# Minibinder edits against an AhpD domain protein

The target was an alkylhydroperoxidase AhpD domain protein from Rhodobacterales.

Target sequence: MPRLPSLNENAALSDLFARFPGNAAPIIALVEEIMRGEGARDIAEREFIAAYASALNACAFCTGSHVIFAEAFGIAPGLIEQSLEDLDAAEISPPLREVLRYLQALNALPHRLTQADMDRVLTAGVSEAALVEALEISGLFNMMNRIIEGAGVAFDPRSDPQSHSVNAMRGAPRNHHYV

Starting binder: RRPITPEQVERLLRAHDRVEANVDDDDAFREAMRDFVKLLIEVFGPREASYLFHFLSFGQIREFLEELLRELQ

Predicted starting complex, target first:
């Protein structure tokens, strides 16, 4: 449910940006460039990282929407959830596993990253460019998750009748955010 | 530029209907949603599809598609 008085109970991210358009255009452009621009990582993996970071921040809306997009681009269904449950057991590449481990440690407040953490990622075969790209995705979704959760624009089945067709099947808050 | 056809929009509306028809079956719902997103990417390209899906509610996407269909007819 939205926390801002001027937004209705069914507010989506687009409604937030329409009501408060100040920095919306550069934010949308940044999302588009980081997630769809040229880079070291294909779109499927960028979506994977976005979903993973969003789950670490408990942003169910962003987690659900980016899981679906990652799977649409070829990530095996359920793999992102498996990675969140047990990163070491997940059937993902060693480079991706070590990137996700680094991002999990970075996401802690305060983080306690060391050079040994960085060396572990690089030793797994991650290029510096690919790591910087993952850092950009992580930072972007930390910003977006906080905007979304802070404004309360995630769907709430108690206040959004249109979301019932999507949310009703889940029963859990996390799954209620599939648009 | 790249013309979107009424037939493509009608396919998207049917795919949208299939998502809503499967809300009570977790696996079918997720598969229908992936199918919808794949078609959204096919019709609009990956950048516009990402905007539509991530920034709009599922109901707002339908409203957009219905309006687009009216404009194309």
């Amino acid at each position: 449910m939205p926390r801002l008085p001027s937004l209705n109970e069914n507010a989506a991210l687009s409604d937030l940006f329409a009501r408060f358009p100040g920095n919306a255009a550069p934010i949308i452009a940044l999302v588009e460039e980081i997630m769809r621009g040229e880079g070291a990582r294909d779109i499927a993996e960028r979506e994977f990282i976005a979903a993973y970071a969003s789950a670490l921040n408990a942003c169910a809306f962003c987690t659900g929407s980016h899981v679906i997009f990652a799977e649409a681009f070829g990530i095996a269904p359920g793999l992102i959830e498996q990675s969140l449950e047990d990163l070491d057991a997940a059937e993902i590449s060693p480079p991706l596993r070590e990137v996700l481990r680094y991002l999990q440690a970075l996401n802690a407040l305060p983080h306690r990253l060391t050079q040994a953490d960085m060396d572990r990622v690089l030793t797994a075969g991650v290029s510096e460019a690919a790591l910087v790209e993952a850092l950009e995705i992580s930072g972007l979704f930390n910003m977006m998750n906080r905007i979304i959760e802070g404004a309360g624009v995630a769907f709430d089945p108690r206040s959004d009748p249109q979301s019932h067709s999507v949310n009703a099947m889940r029963g859990a808050p996390r799954n209620h955010h599939y648009v | 530029r790249r013309p979107i056809t009424p037939e493509q929009v009608e396919r998207l509306l049917r795919a949208h209907d299939r998502v809503e028809a499967n809300v009570d079956d977790d696996d079918a719902f997720r598969e229908a949603m992936r199918d919808f997103v794949k078609l959204l990417i096919e019709v609009f390209g990956p950048r516009e599809a990402s905007y539509l899906f991530h920034f709009l509610s599922f109901g707002q996407i339908r409203e957009f598609l219905e309006e687009l269909l009216r404009e194309l007819q």

All structures and effects on binding were computational predictions, not measurements.

## Trial 1

With glutamine in place of Ser50 and methionines in place of Ser57 and Gln60, predicted affinity fell sharply. The original binder residues had hydrogen-bonded to target Arg36, touched Phe155 and hydrogen-bonded to Asp15, respectively. The variant could not be placed reliably, leaving the cause unresolved. The starting binder remained the parent sequence.

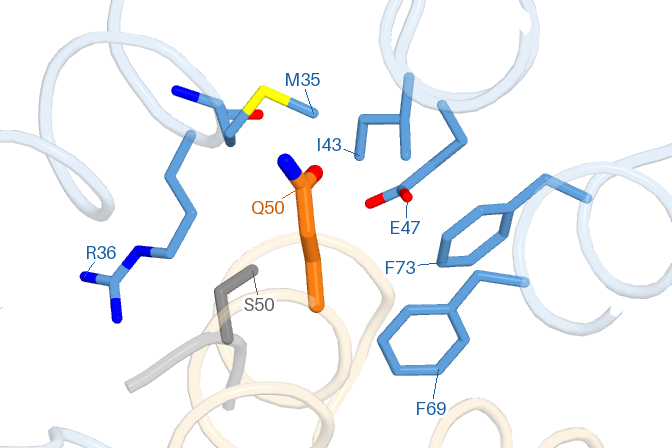
Glutamine in place of Ser50 near target Arg36, with the old side chain gray, the new orange and target residues blue. Here and below, any dashes link polar atoms that lie close in one sampled model; the discussion ignores those that don't recur across predictions.

## Trial 2

For predicted binding, isoleucine in place of Val23 with methionine in place of Leu56 was inconsequential. These binder loop positions, previously only grazing the target, now met its Arg158 and Met169, without evident benefit. Neither edit was kept.

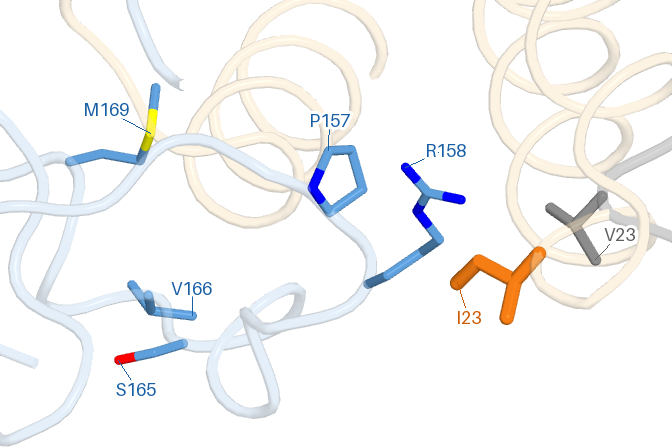
Isoleucine in place of Val23, near target Pro157 and Arg158.

## Trial 3

Serine in place of Phe29 and aspartate in place of Glu63 were evaluated, and the computed call was neutral. The binder shifted, and position 29 in helix 2 lost target Val166 and Tyr178, suggesting the ring was dispensable. Position 63 stayed disengaged. The parent sequence stood.

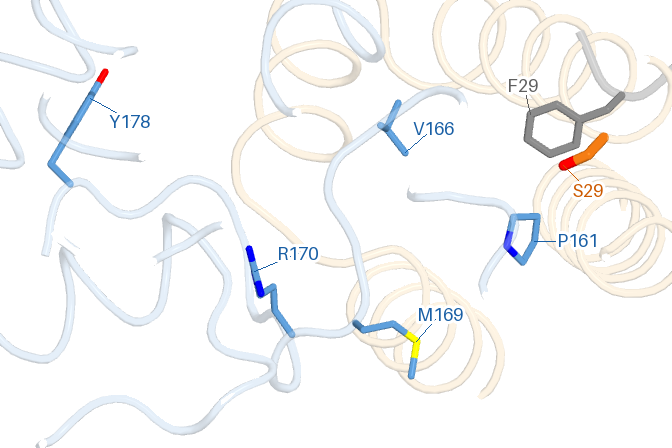
Serine in place of Phe29, near target Val166 and Tyr178.

## Trial 4

With tryptophan in place of Arg47 and glutamine in place of Glu63, predicted affinity went down. The bulky ring in helix 3 lay against target Glu32, Arg36 and Gly37 but could not replace the salt bridge to Glu33. Binder Gln63 only brushed the target, and binder His54 lost its hydrogen bond to target Ser65. Both edits were dropped.

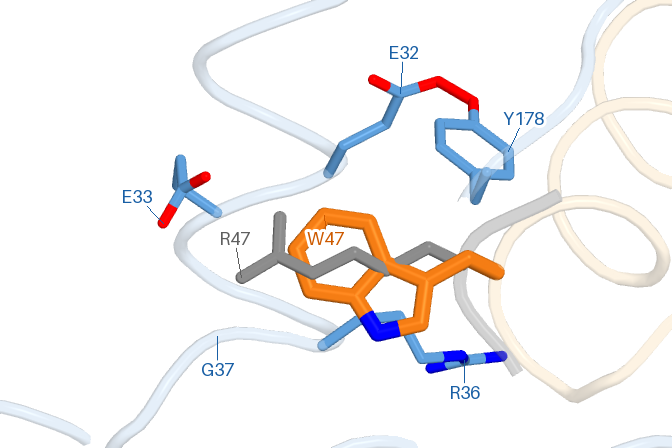
Tryptophan in place of Arg47, near target Glu33 and Arg36.

## Trial 5

For predicted binding, aspartate in place of Glu20, proline in place of Arg47 and arginine in place of Gln60 were together harmful. Binder Asp20 reached target His164, and binder Arg60 paired with target Asp15. Proline gave up the bridge to target Glu33 and may have strained helix 3. None was retained.

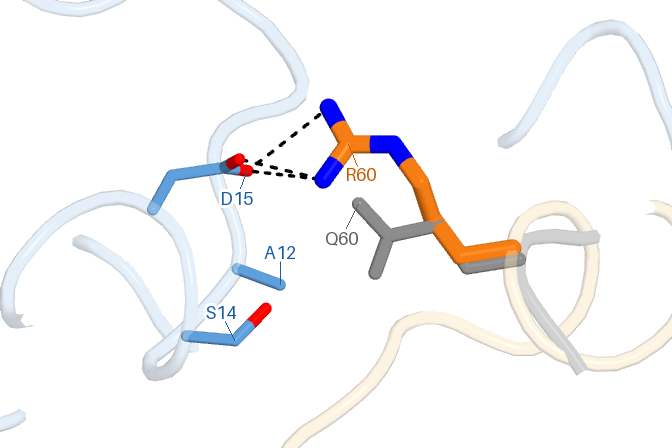
Arginine in place of Gln60, near target Ser14 and Asp15.

## Trial 6

Asparagine in place of Arg30 and tyrosine in place of Met33, both in helix 2, drew an unfavorable prediction. Short, neutral asparagine lost the salt bridges to target Glu71 and Glu81, while tyrosine kept methionine's contact with target Ile68. The binder moved, losing His54's hydrogen bond. The parent sequence stood.

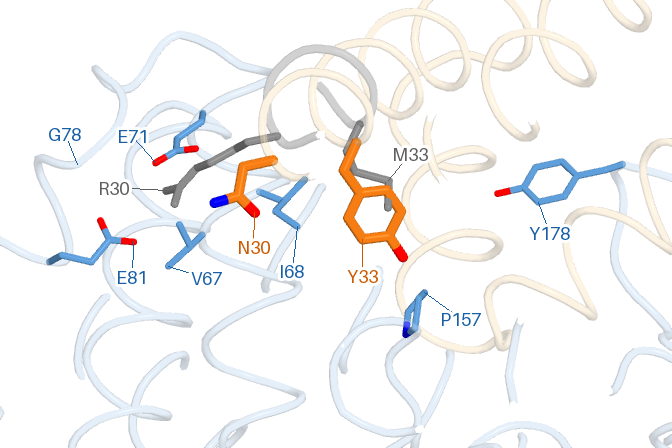
Asparagine in place of Arg30 and tyrosine in place of Met33, near target Ile68 and Glu71.

## Trial 7

With methionine in place of Arg30, lysine in place of Arg47 and histidine in place of Tyr51, predicted affinity decreased. The binder shifted, and both arginines' salt bridges vanished despite lysine's positive charge. Methionine touched target Ile68, while histidine traded nonpolar contact with target Ile28 for a hydrogen bond to Glu32. All were discarded.

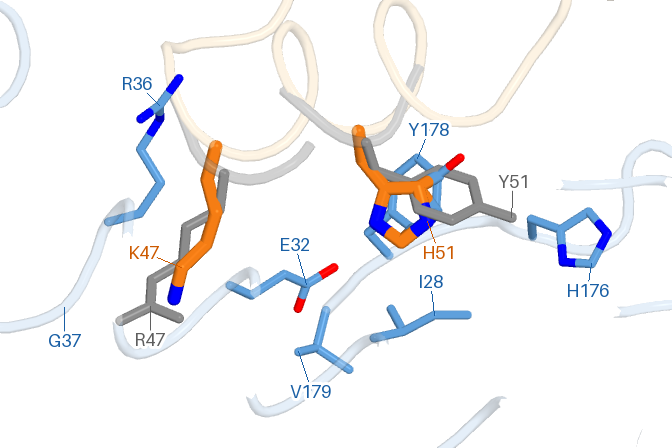
Histidine in place of Tyr51 and lysine in place of Arg47, near target Ile28, Glu32 and Arg36.

## Trial 8

For predicted binding, tyrosine in place of Met33, arginine in place of Lys38 and threonine in place of Ser57 were jointly detrimental. Tyrosine additionally reached target Pro157, and arginine hydrogen-bonded to the backbone of target Glu71 and Ala72. However, the binder's loop threonine lost target Phe155, and its His54 left target Ser65 as the binder moved. None was kept.

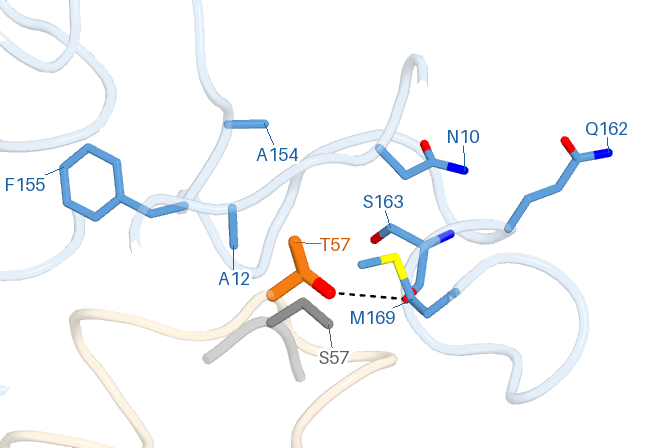
Threonine in place of Ser57, near target Ala12 and Phe155.

## Trial 9

Isoleucine in place of Arg47 and tyrosine in place of Phe58 drew a neutral prediction. In the repositioned binder, isoleucine rested against target Glu32 and Arg36 without bridging to Glu33, suggesting that bridge was not essential. Tyrosine, in helix 4, hardly reached the target. The parent sequence stood.

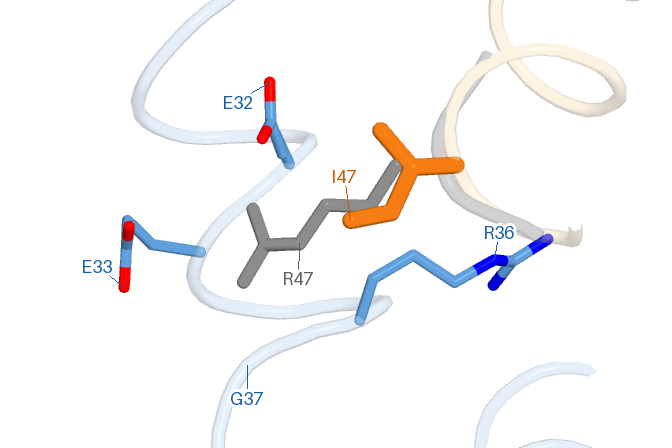
Isoleucine in place of Arg47, near target Glu32, Glu33 and Arg36.

## Trial 10

With isoleucine in place of Val23 and glutamine in place of Ser50, predicted affinity went up. Isoleucine again met target Arg158. Glutamine, longer than serine, kept helix 3's hydrogen bond to target Arg36 and also lay against it. As the binder shifted, its Phe55 gained target Val31, though His54 lost its Ser65 bond. Glutamine alone therefore seemed unlikely to explain trial 1. This became the parent sequence.

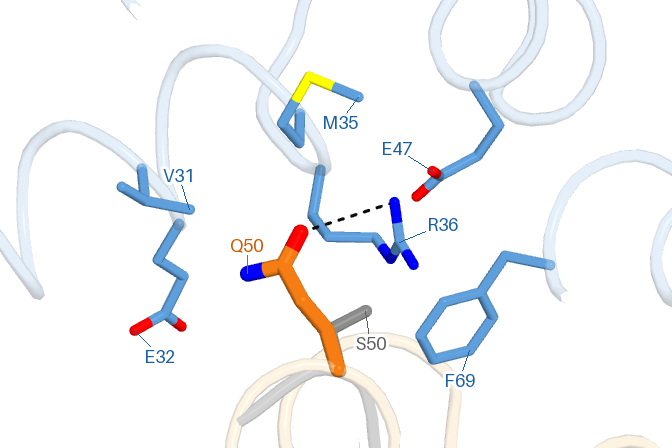
Glutamine in place of Ser50, near target Arg36 and Phe69.

## Trial 11

For predicted binding, alanine in place of Phe29 with glutamate in place of Arg30 was very harmful. Binder Phe29 was already disengaged, so charge reversal was the likelier cause: glutamate lost the bridges to target Glu71 and Glu81 and could repel both. The binder shifted, and helix 2 lost further contacts. Both edits were dropped.

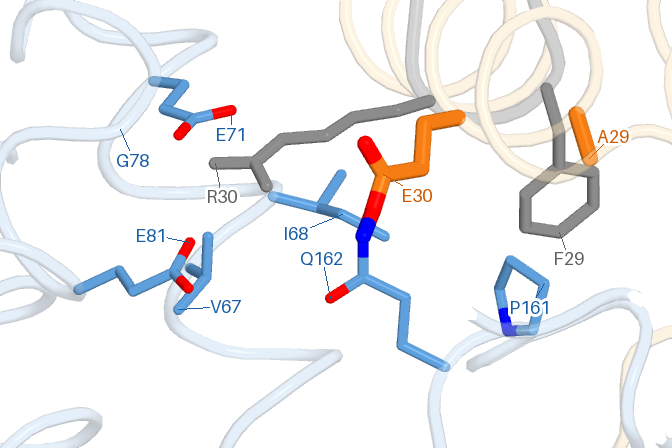
Glutamate in place of Arg30 and alanine in place of Phe29, near target Glu71 and Glu81.

## Trial 12

Leucine in place of Phe29, histidine in place of Arg30 and alanine in place of Val37 drew a favorable prediction. Leucine reached target Arg158, and histidine replaced the salt bridges with a hydrogen bond to target Glu71. Alanine kept only target Phe69, but its smallness may have let helix 2 reseat, as binder Met33 gained target Pro157. All entered the parent sequence.

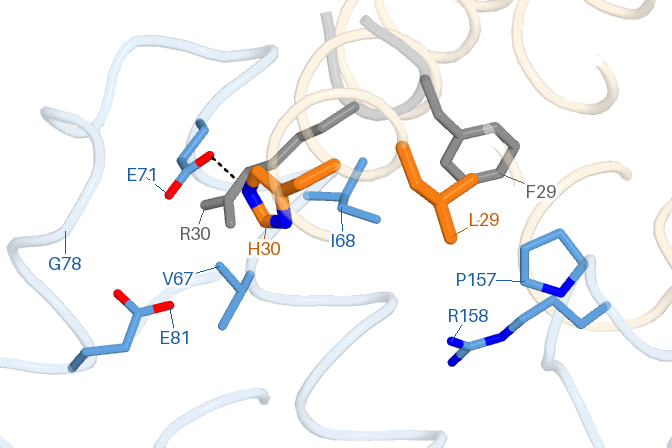
Histidine in place of Arg30 and leucine in place of Phe29, near target Glu71 and Arg158.

## Trial 13

With arginine in place of Glu31 and valine in place of Arg34, predicted affinity rose. Valine gave up helix 2's salt bridge to target Glu71 but still touched it and added Ile68, plausibly a better nonpolar fit. Binder position 31 stayed off the target, so contacts did not reveal its role. Both edits joined the parent sequence.

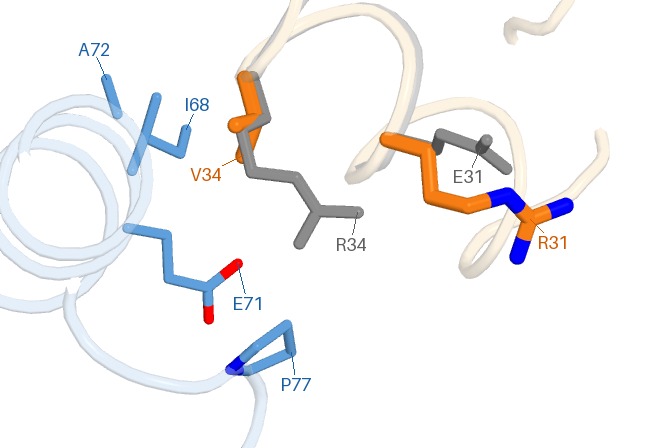
Valine in place of Arg34 and arginine in place of Glu31, near target Ile68 and Glu71.

## Trial 14

For predicted binding, tyrosine in place of Pro46 with glutamate in place of Gln50 was harmful. Tyrosine, in helix 3, kept target Ile43 and Phe73 but lost proline's backbone hydrogen bond to Arg36. Glutamate formed a salt bridge with Arg36 yet sat near target Glu47, where repulsion may have offset it. Neither was kept.

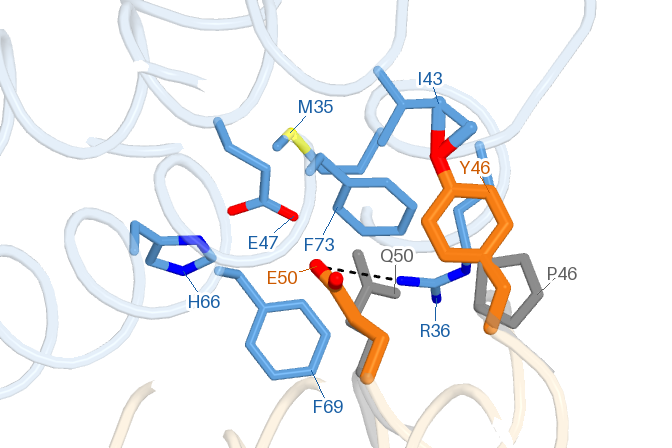
Glutamate in place of Gln50 and tyrosine in place of Pro46, near target Arg36, Glu47 and Phe73.

## Trial 15

Serine in place of Glu20, valine in place of Lys38 and leucine in place of Gln60 drew an unfavorable prediction. Binder position 20 stayed disengaged, and valine still touched target Ala72. Nonpolar leucine forfeited helix 4's hydrogen bonds to target Ser14 and Asp15. Binder His54 lost its since-restored bond to target Ser65, and binder Phe55 its backbone pairing with Ser14. The parent sequence stood.

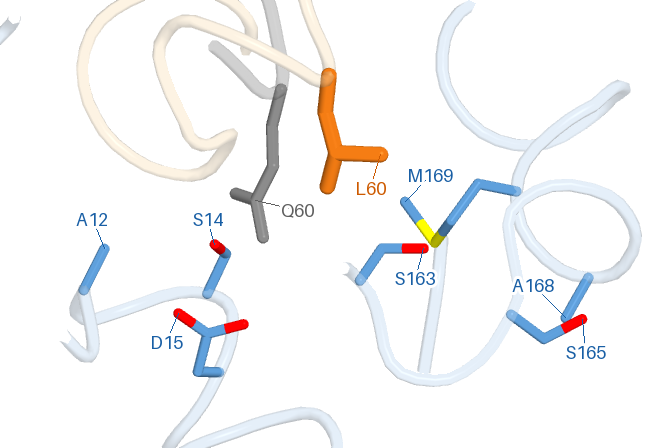
Leucine in place of Gln60, near target Ser14, Asp15 and Met169.

## Final design and target preferences

The best design combined the edits from trials 10, 12 and 13, and its predicted binding was far better than the starting binder's.

Final binder: RRPITPEQVERLLRAHDRVEANIDDDDALHRAMVDFAKLLIEVFGPREAQYLFHFLSFGQIREFLEELLRELQ

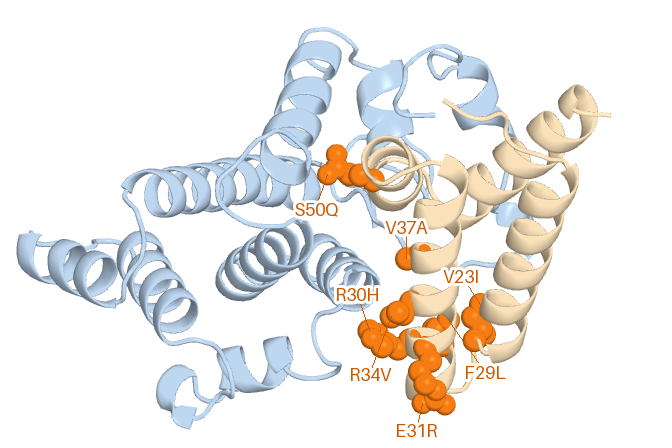
The final complex, with the target pale blue, the binder pale orange and changed side chains as orange spheres.

The predictions favored nonpolar binder residues (Met33, Val34, Ala37, Ile41, Phe53) over target Ile68, Phe69 and Phe73, with binder Phe55 against target Leu13, Phe17, Ile28 and Val31. They also favored uncharged hydrogen bonders: binder His30 with target Glu71, Gln50 with Arg36, His54 with Ser65, and Gln60 with Ser14 and Asp15.

They argued against acids at binder positions 30 and 50, near target glutamates, and against tyrosine at 33 or replacing Pro46, Ser57 or Gln60, although these edits were never tested singly. Added salt bridges did not ensure better predicted binding.